# Antibody Fv variants against a BlaI/MecI/CopY family regulator

Target, a BlaI/MecI/CopY family transcriptional regulator from Planctomycetia: MPENLPTDRELQILAVLWECGESTVREVYEQLRGQGEALAQNTVQAFLRLMTEKQLVKYRQRGRAFVYRAAKPQKRTRSELVSSLVQRAFDGAVDALVQSAFDAKTPSEEELQRLEELLRQHRPAKRKTGTRKQDGR

Starting Fv: VH: QITLKESGPTLVKPTQTLTLTCTFSGFSLSSTSLGLSWIRQPPGKALEWLASILYDDIKDYNPSLKSRLTVTKDTSKNQVVLTMTNMDPVDTATYYCARSWNAYLDYWGQGTLVTVSS VL: DIQMTQSPSSLSTSVGDRVTITCRASQDVRNDVAWYQQKPGKAPKLLIYDAEYLQSGVASRFSGSGSGTDFTFTISSLQPEDVATYFCQQAYGTPRTFGQGTKLEIK

The two are predicted to dock like this:
């Protein structure tokens, strides 16, 4: 799997950037402190510099400061993490992953209805015989 | 529901100053990622970015027009105002305001056509 | 200013066809490119950002790719509602600049 998957700490920082969008080091720091994290601002700066080198974030100048944003949307990062988990822990078996998720938490009726819709969307399309329809979900 | 609406005069004489107001709802400029941009489109021509203003009052202007443009905001009214001096017939265009998110324009107003003629 | 040059300037094709539009930047803009759809008499709608990512609520038949100076926008299977003008935009430099547009029509 790619070495560029985010660590748990890096995911916390990415979550701030997905929620708040482009942010300065100070703004990321303040958001993390508001969530109960005790990181110093210069430690947040060091993470963002490392994450830039790992291509997890990108930056640009905005006025007098640099702002950072996630290099990938949350959905793409989430899919990459799940793909890694499926390959490493479930031998590529998506149904085994789903079974494990149901064992960990019983889905609500609303969740079951959404899962049924997702299954319908991912079934091979008979009319088109298309092989790539499911890519956009 | 995010909405933006441009208001102001639709006819302006050459040399006059155009003042346009963008009134928006469904978001505030209190977010670090959000700003408001002004863009224009002459009839049948490409879009041209004019100016942006961020929640912290950082302003960016198109350098070719900077001497003629001023952007300000009133966060209590959810309004951003564009002022453009010394209007000329070549400035005839549809003027849009749009929300800026991560330097892209994710929600746009309907636009207002401003005609500059005698 | 960074120029964004689109090709072709207009395109007429059939429902179900694959559509490809390109955009070339006059200098390296990383992947800081967006694609917009503008229907007649309407404001542009953001489709693609950072060269490849779909904006929320945008149909999956739209896609983008590229980095540096060369960018591609694709409609995998043209639908009647896709008749519009399409614009690229770079967000790397100031001023932000748009391509001249590609007018897409159905035969």
């Amino acid at each position: 799997m790619p070495e560029n998957l985010p660590t748990d700490r890096e995911l916390q920082i990415l979550a701030v950037l997905w929620e708040c969008g482009e942010s300065t080091v100070r703004e990321v720091y303040e958001q993390l402190r508001g969530q109960g994290e005790a990181l110093a601002q210069n430690t947040v700066q060091a993470f963002l510099r490392l994450m830039t080198e790992k291509q997890l974030v990108k930056y640009r100048q905005r006025g007098r400061a640099f702002v950072y944003r996630a290099a990938k949307p949350q959905k793409r990062t989430r899919s990459e993490l799940v793909s890694s988990l499926v390959q490493r822990a479930f031998d590529g078996a998506v149904d085994a992953l789903v079974q494990s998720a149901f064992d960990a938490k019983t889905p609500s009726e609303e969740e079951l209805q959404r899962l049924e819709e997702l299954l319908r969307q991912h079934r091979p399309a008979k009319r088109k015989t298309g092989t790539r329809k499911q890519d956009g979900r | 529901q995010i909405t933006l609406k441009e208001s102001g005069p639709t006819l302006v004489k050459p040399t006059q100053t155009l003042t346009l107001t963008c009134t928006f709802s469904g978001f505030s400029l209190s977010s670090t990622s959000l700003g408001l941009s002004w863009i224009r489109q002459p009839p049948g021509k490409a879009l041209e970015w004019l100016a942006s203003i961020l929640y912290d009052d950082i302003k960016d202007y198109n350098p070719s027009l900077k001497s003629r443009l001023t952007v300000t905001k009133d966060t209590s009214k959810n309004q951003v105002v564009l002022t453009m001096t010394n209007m000329d017939p070549v400035d005839t265009a549809t003027y849009y305001c749009a929300r800026s998110w991560n330097a892209y324009l994710d929600y746009w107003g309907q636009g207002t056509l401003v005609t500059v003629s005698s | 200013d960074i120029q964004m040059t689109q090709s072709p300037s207009s395109l007429s094709t059939s429902v179900g066809d694959r559509v490809t539009i390109t955009c070339r930047a006059s200098q390296d803009v990383r992947n800081d490119v967006a694609w917009y759809q503008q229907k007649p008499g309407k404001a542009p709608k953001l489709l693609i950002y950072d060269a490849e990512y779909l904006q929320s609520g945008v149909a999956s038949r739209f896609s983008g790719s590229g980095s540096g100076t060369d960018f591609t926008f694709t409609i995998s299977s043209l639908q009647p509602e896709d008749v519009a003008t399409y614009f690229c935009q770079q967000a790397y430099g100031t001023p932000r600049t748009f391509g001249q547009g590609t007018k897409l029509e159905i035969k």

The heavy chain lay against an acidic stretch of the target, running from the helix end at C20 through the G21–E22 loop to E27, and also reached target R62. The light chain covered a basic patch formed by the target's strand residues K58 and R69, loop residues K72 and P73, and helical R76.

All structures and binding outcomes here were predicted by computation, and none came from an experiment. Numbering is sequential along each chain and follows no antibody scheme. Each candidate was built from the best design so far and compared with it.

## Light-chain R to Y at position 30 and Y to K at position 53

Light-chain R30 hydrogen-bonded to the backbone of target Y59, while light-chain Y53 rested against target K72, P73 and R76. Replacing both was strongly disfavored by the calculation, and the starting design stayed. No reliable pose emerged. Lysine may have been repelled by the basic patch, but the two effects could not be separated.

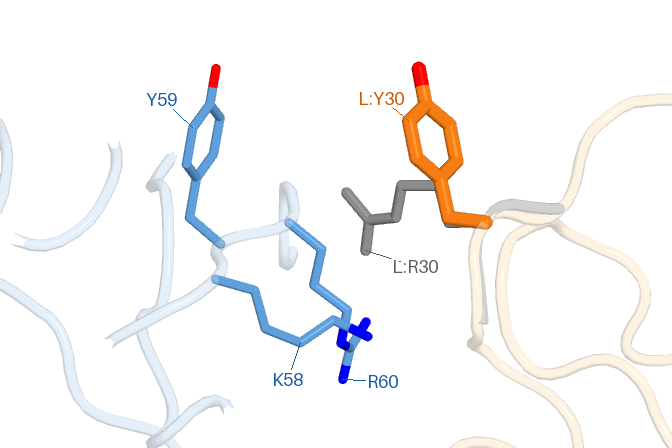
Light-chain R to Y at position 30, overlaid on the earlier pose, with the old side chain gray, the new one orange and target K58, Y59 and R60 blue. Each close-up shows one of several predicted models, with close polar atoms joined by dashes; the text follows the consensus of the predictions, so the two can differ.

## Heavy-chain T to R at position 32

Heavy-chain T32, in CDR-H1, only grazed target C20. Arginine was predicted to boost binding and was carried forward. It lay against target C20 and E27 and hydrogen-bonded to the E27 backbone, so its longer reach into this acidic region probably helped.

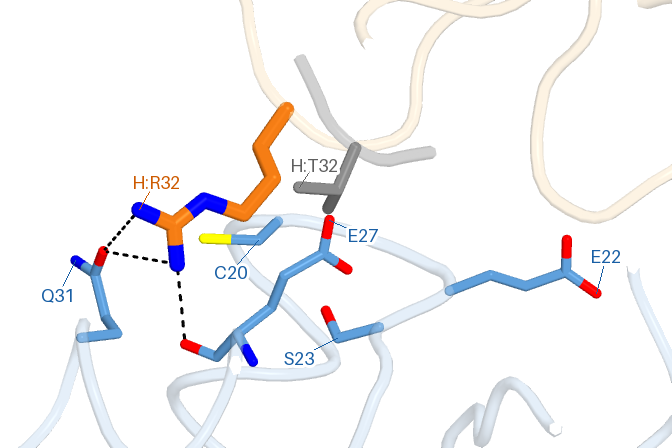
Heavy-chain T to R at position 32, beside target C20, E27 and Q31.

## Light-chain R to D at position 30

Besides bonding to the target's Y59 backbone, light-chain R30 sat near the like charges of target K58 and R69. With aspartate the modelled interaction got weaker, so arginine stayed. A salt bridge formed with target K58, but apparently did not make up for the lost backbone bond. Heavy-chain S33 also lost a hydrogen bond to target E22.

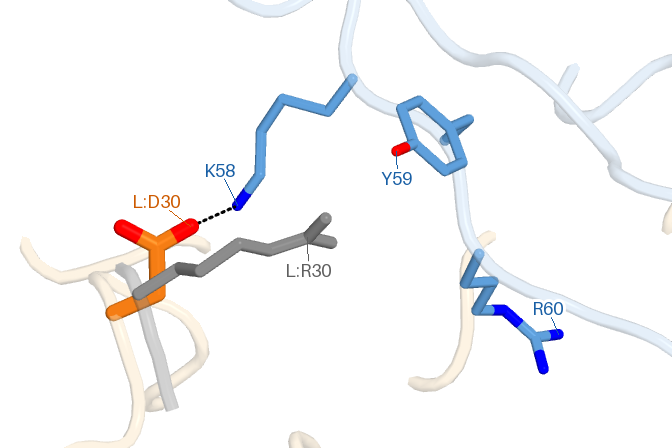
Light-chain R to D at position 30, with target K58, Y59 and R60.

## Heavy-chain I to Q at position 58 and light-chain Y to S at position 53

Heavy-chain I58 made marginal contact with target R62, and light-chain Y53 covered target K72, P73 and R76. The pair of changes was predicted to diminish binding sharply and was dropped. The candidate could not be placed with confidence. Loss of the tyrosine ring was a plausible cause, though glutamine may have contributed.

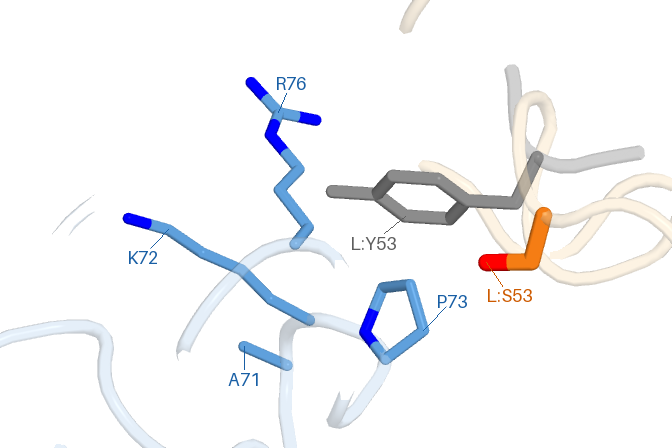
Light-chain Y to S at position 53, near target K72, P73 and R76.

## Light-chain Y to I at position 53

This time the CDR-L2 tyrosine spanning target K72, P73 and R76 was changed alone. The calculation disfavored isoleucine, and tyrosine was retained. Of those three contacts only P73 survived, suggesting that a broad ring covered the proline and its long-chained neighbours better than a compact, branched group.

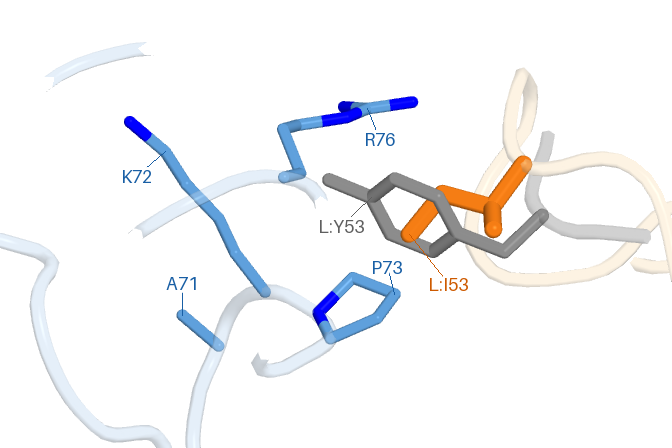
Light-chain Y to I at position 53, with target A71, K72, P73 and R76.

## Heavy-chain I to F at position 58 and A to I at position 103

Heavy-chain I58 scarcely reached target R62, and heavy-chain A103 just brushed target E22 and R60. The modelled interaction got stronger, and both changes were kept. F58 lay against target R62 and G63, and I103 against target R60 and R69. Larger nonpolar groups can pack along arginine side chains, which may explain the gain, although neither change could be credited alone.

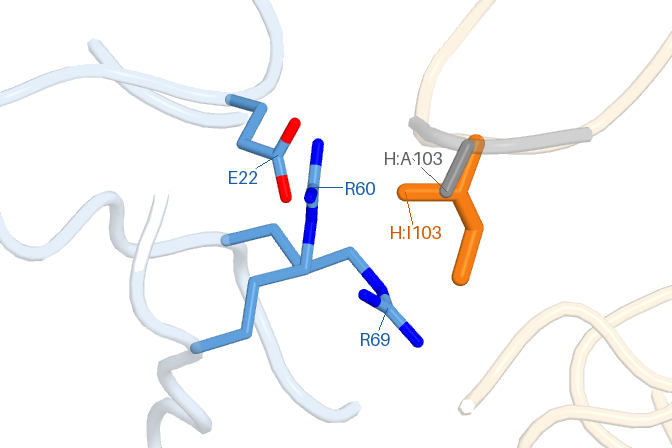
Heavy-chain A to I at position 103, among target E22, R60 and R69.

## Heavy-chain S to G at position 33

Heavy-chain S33 hydrogen-bonded to the target backbone at C20 and E22 and touched G21. Glycine was favored by the calculation and joined the best design so far. Its own backbone bonded to that of target C20, and heavy-chain W101 gained contact with target E19. Removing the side chain probably let the two backbones fit more closely.

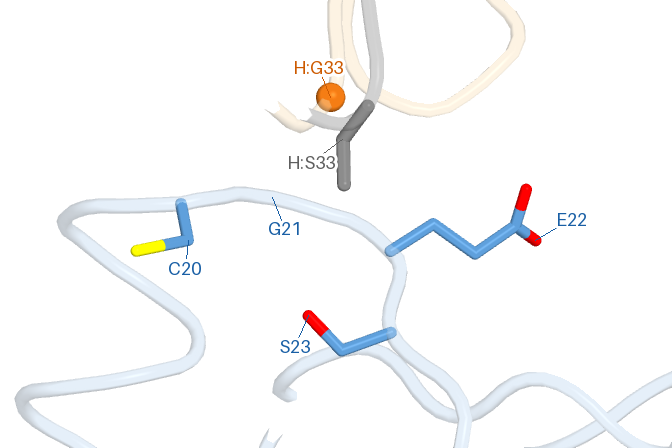
Heavy-chain S to G at position 33, beside target C20, G21 and E22.

## Heavy-chain R to I at position 32 and W to R at position 101

Heavy-chain R32 contacted target C20 and E27, while heavy-chain W101 lay across target E19, C20 and G21. Predicted binding was about the same, and the changes were not adopted. I32 touched target C20, E27 and Q31, and R101 bonded to the target backbone at W18 and E19. These gains may have balanced the losses, which included the heavy-chain G33 backbone bond.

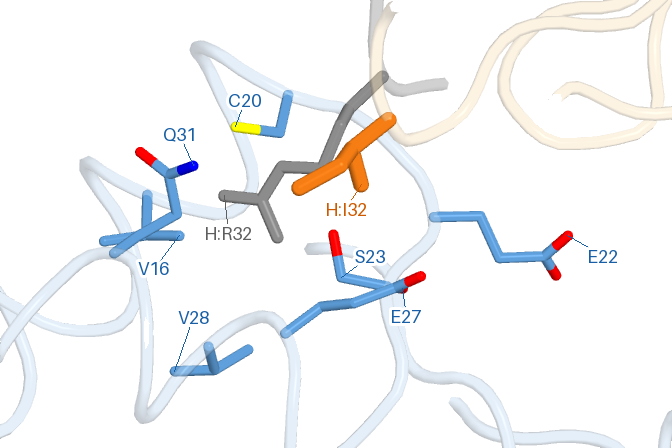
Heavy-chain R to I at position 32, with target C20, E27 and Q31.

## Light-chain D to Y at position 50

Light-chain D50 formed salt bridges with target K58 and R69. Tyrosine was predicted to diminish binding, so aspartate remained. The new residue touched and hydrogen-bonded to R69, but both bridges disappeared, and heavy-chain N102 and I103 lost their packing against R69. A small, negative side chain seemed better suited to this basic pair.

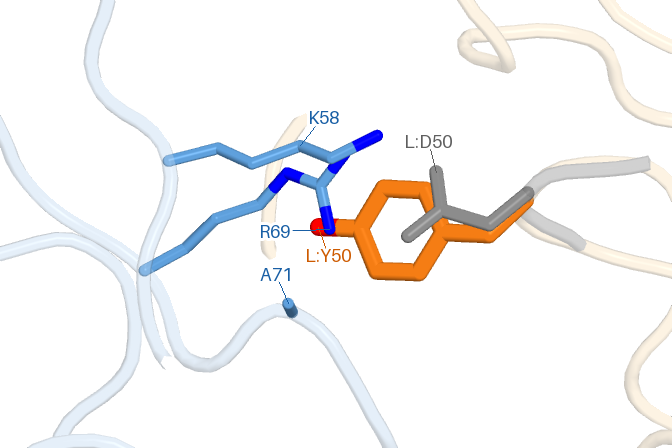
Light-chain D to Y at position 50, near target K58, R69 and A71.

## Heavy-chain R to Q at position 32 and G to L at position 33

Heavy-chain R32 and G33 bonded to the target backbone at E27 and C20, respectively. The modelled interaction became much weaker, and the candidate was set aside. Q32 made no lasting contact, while L33 touched target C20 and E27 without the backbone bond. Heavy-chain D56 also lost its salt bridge to target R62. Leucine's bulk may have displaced the loop, though losing arginine could have mattered too.

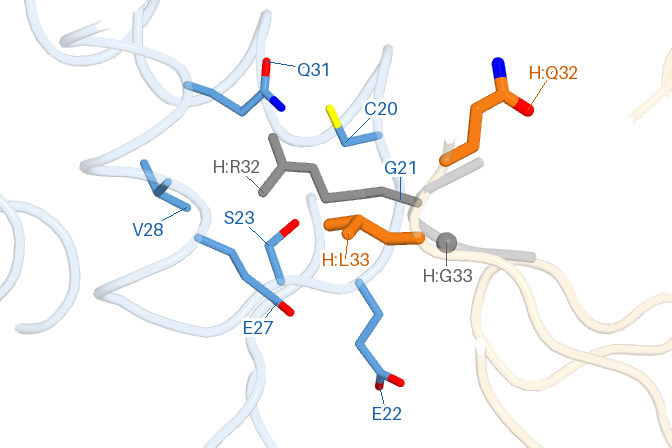
Heavy-chain R to Q at position 32 and G to L at position 33, with target C20, G21 and E27.

## Light-chain E to V at position 52

Light-chain E52 made a salt bridge with target R76. Valine left predicted binding essentially unchanged and was not kept. It had no stable contact with the target, which suggested that the bridge added little, as is common for charge pairs exposed to water.

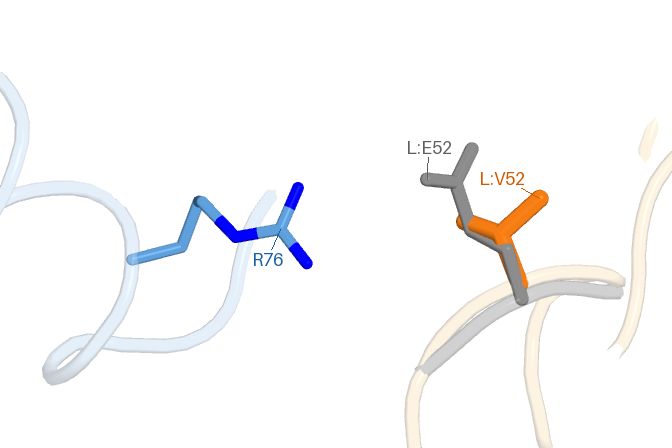
Light-chain E to V at position 52, beside target R76.

## Heavy-chain F to R at position 58

Heavy-chain F58, in CDR-H2, rested on target R62 and G63. The calculation strongly disfavored arginine, and phenylalanine stayed. R58 still touched target R62, but this brought two positive charges together, making repulsion the likely cause. Light-chain R30 also lost its bond to target Y59.

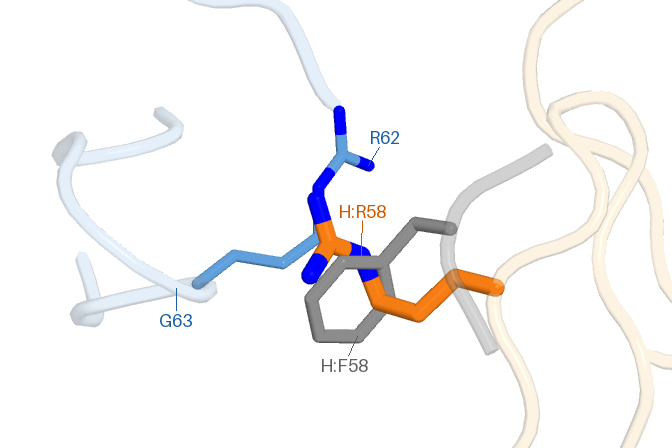
Heavy-chain F to R at position 58, with target R62 and G63.

## Light-chain E to A at position 52

Alanine replaced the light-chain glutamate that paired with target R76. The modelled interaction held roughly steady, and E52 was retained. Like valine, alanine made no persistent contact, again implying that the salt bridge was dispensable.

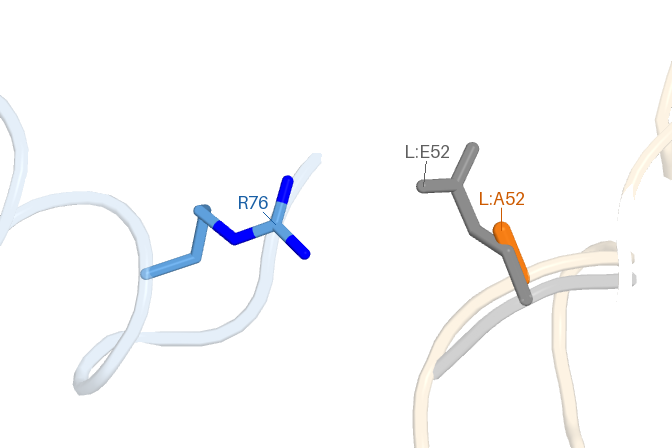
Light-chain E to A at position 52, near target R76.

## Heavy-chain W to D at position 101 and light-chain R to Y at position 30

Heavy-chain W101 covered target E19 through G21, and light-chain R30 bonded to target Y59. Together the changes were predicted to diminish binding greatly, and both were discarded. Neither new residue held on to the target. Exchanging a large ring for a negative charge beside an acidic stretch was probably costly, but that change was not tested alone.

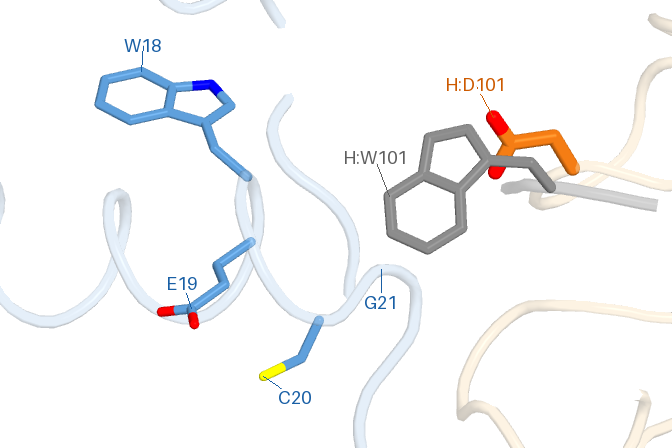
Heavy-chain W to D at position 101, with target W18, E19, C20 and G21.

## Light-chain E to Y at position 52

Light-chain E52, the partner of target R76, was exchanged for an aromatic residue. The calculation showed no clear preference, so glutamate stayed. Tyrosine found no steady partner, and heavy-chain W101 lost contact with target E19. The position appeared to tolerate both small and large side chains.

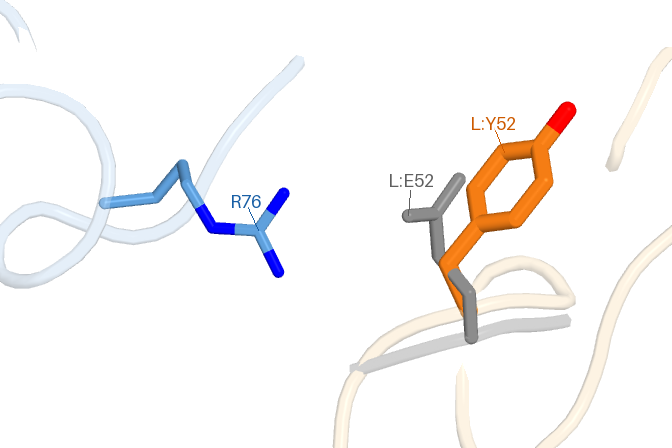
Light-chain E to Y at position 52, with target R76.

## Heavy-chain L to D at position 54 and light-chain R to Y at position 30

Heavy-chain L54 leaned on target R62, and light-chain R30 bonded to the target's Y59 backbone. Predicted binding hardly moved, and the pair was not carried forward. D54 formed a salt bridge with target R62, whereas Y30 had no lasting contact. The bridge may have offset the loss of arginine, or both changes may have mattered little.

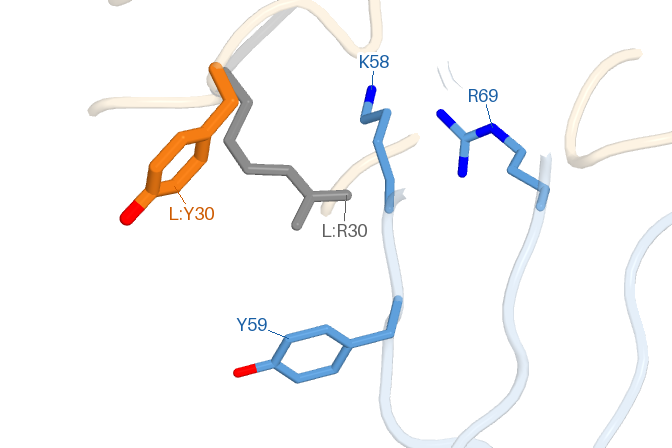
Light-chain R to Y at position 30, beside target K58, Y59 and R69.

## Heavy-chain F to I at position 58 and light-chain R to P at position 96

Heavy-chain F58 contacted target R62 and G63, and light-chain R96, in CDR-L3, sat near the like charge of target R60. The modelled interaction was about as strong as before, and neither change was adopted. I58 touched only R62, and P96 made no stable contact. Relief of repulsion could have balanced the reduced packing, or the ring may have contributed little.

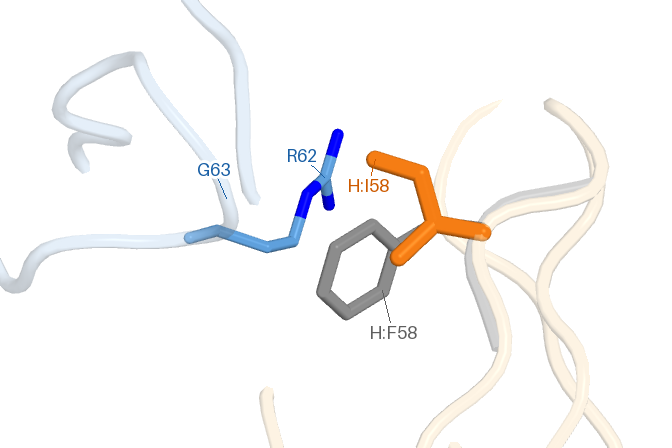
Heavy-chain F to I at position 58, near target R62 and G63.

## The final design

The best design overall carried four heavy-chain changes: T to R at position 32, S to G at position 33, I to F at position 58 and A to I at position 103. It was strongly favored over the start by the calculation, and its interface was predicted with confidence.

Final Fv: VH: QITLKESGPTLVKPTQTLTLTCTFSGFSLSSRGLGLSWIRQPPGKALEWLASILYDDFKDYNPSLKSRLTVTKDTSKNQVVLTMTNMDPVDTATYYCARSWNIYLDYWGQGTLVTVSS VL: DIQMTQSPSSLSTSVGDRVTITCRASQDVRNDVAWYQQKPGKAPKLLIYDAEYLQSGVASRFSGSGSGTDFTFTISSLQPEDVATYFCQQAYGTPRTFGQGTKLEIK

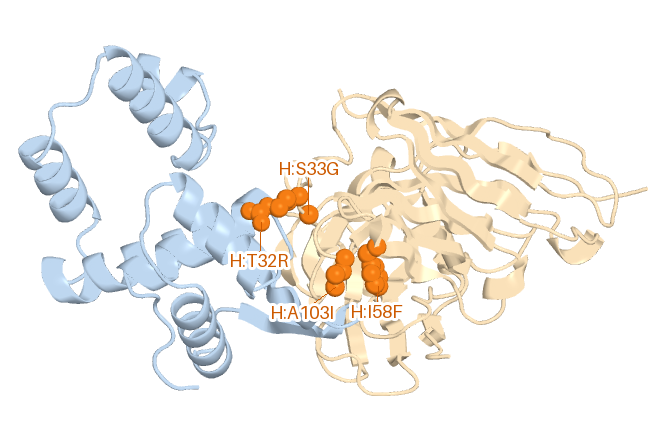
The final complex, with the target pale blue, the binder pale orange and side chains that differ from the start as orange spheres.

## What this target wants from a binder

Along the target's acidic stretch, the predictions favored long reach at heavy-chain position 32, supplied by arginine, and glycine at 33 for a backbone-to-backbone fit. Heavy-chain W101 covered the adjoining surface, although I32 with R101 did about as well. Around target R60, R62 and R69, they favored the larger nonpolar pair of heavy-chain F58 and I103.

On the basic patch, the predictions favored keeping light-chain D50 for its salt bridges, Y53 for its broad ring and R30, rather than aspartate, for its backbone hydrogen bond. Light-chain position 52 accepted every replacement tried.

The calculations argued against a positive charge at heavy-chain position 58, tyrosine at light-chain 50 and loss of the ring at light-chain 53. Bulk at heavy-chain 33 and aspartate at heavy-chain 101 also looked unfavorable, though only paired changes tested them. Charge matching alone was an unreliable guide to predicted binding, which seemed to depend as much on packing and backbone hydrogen bonds.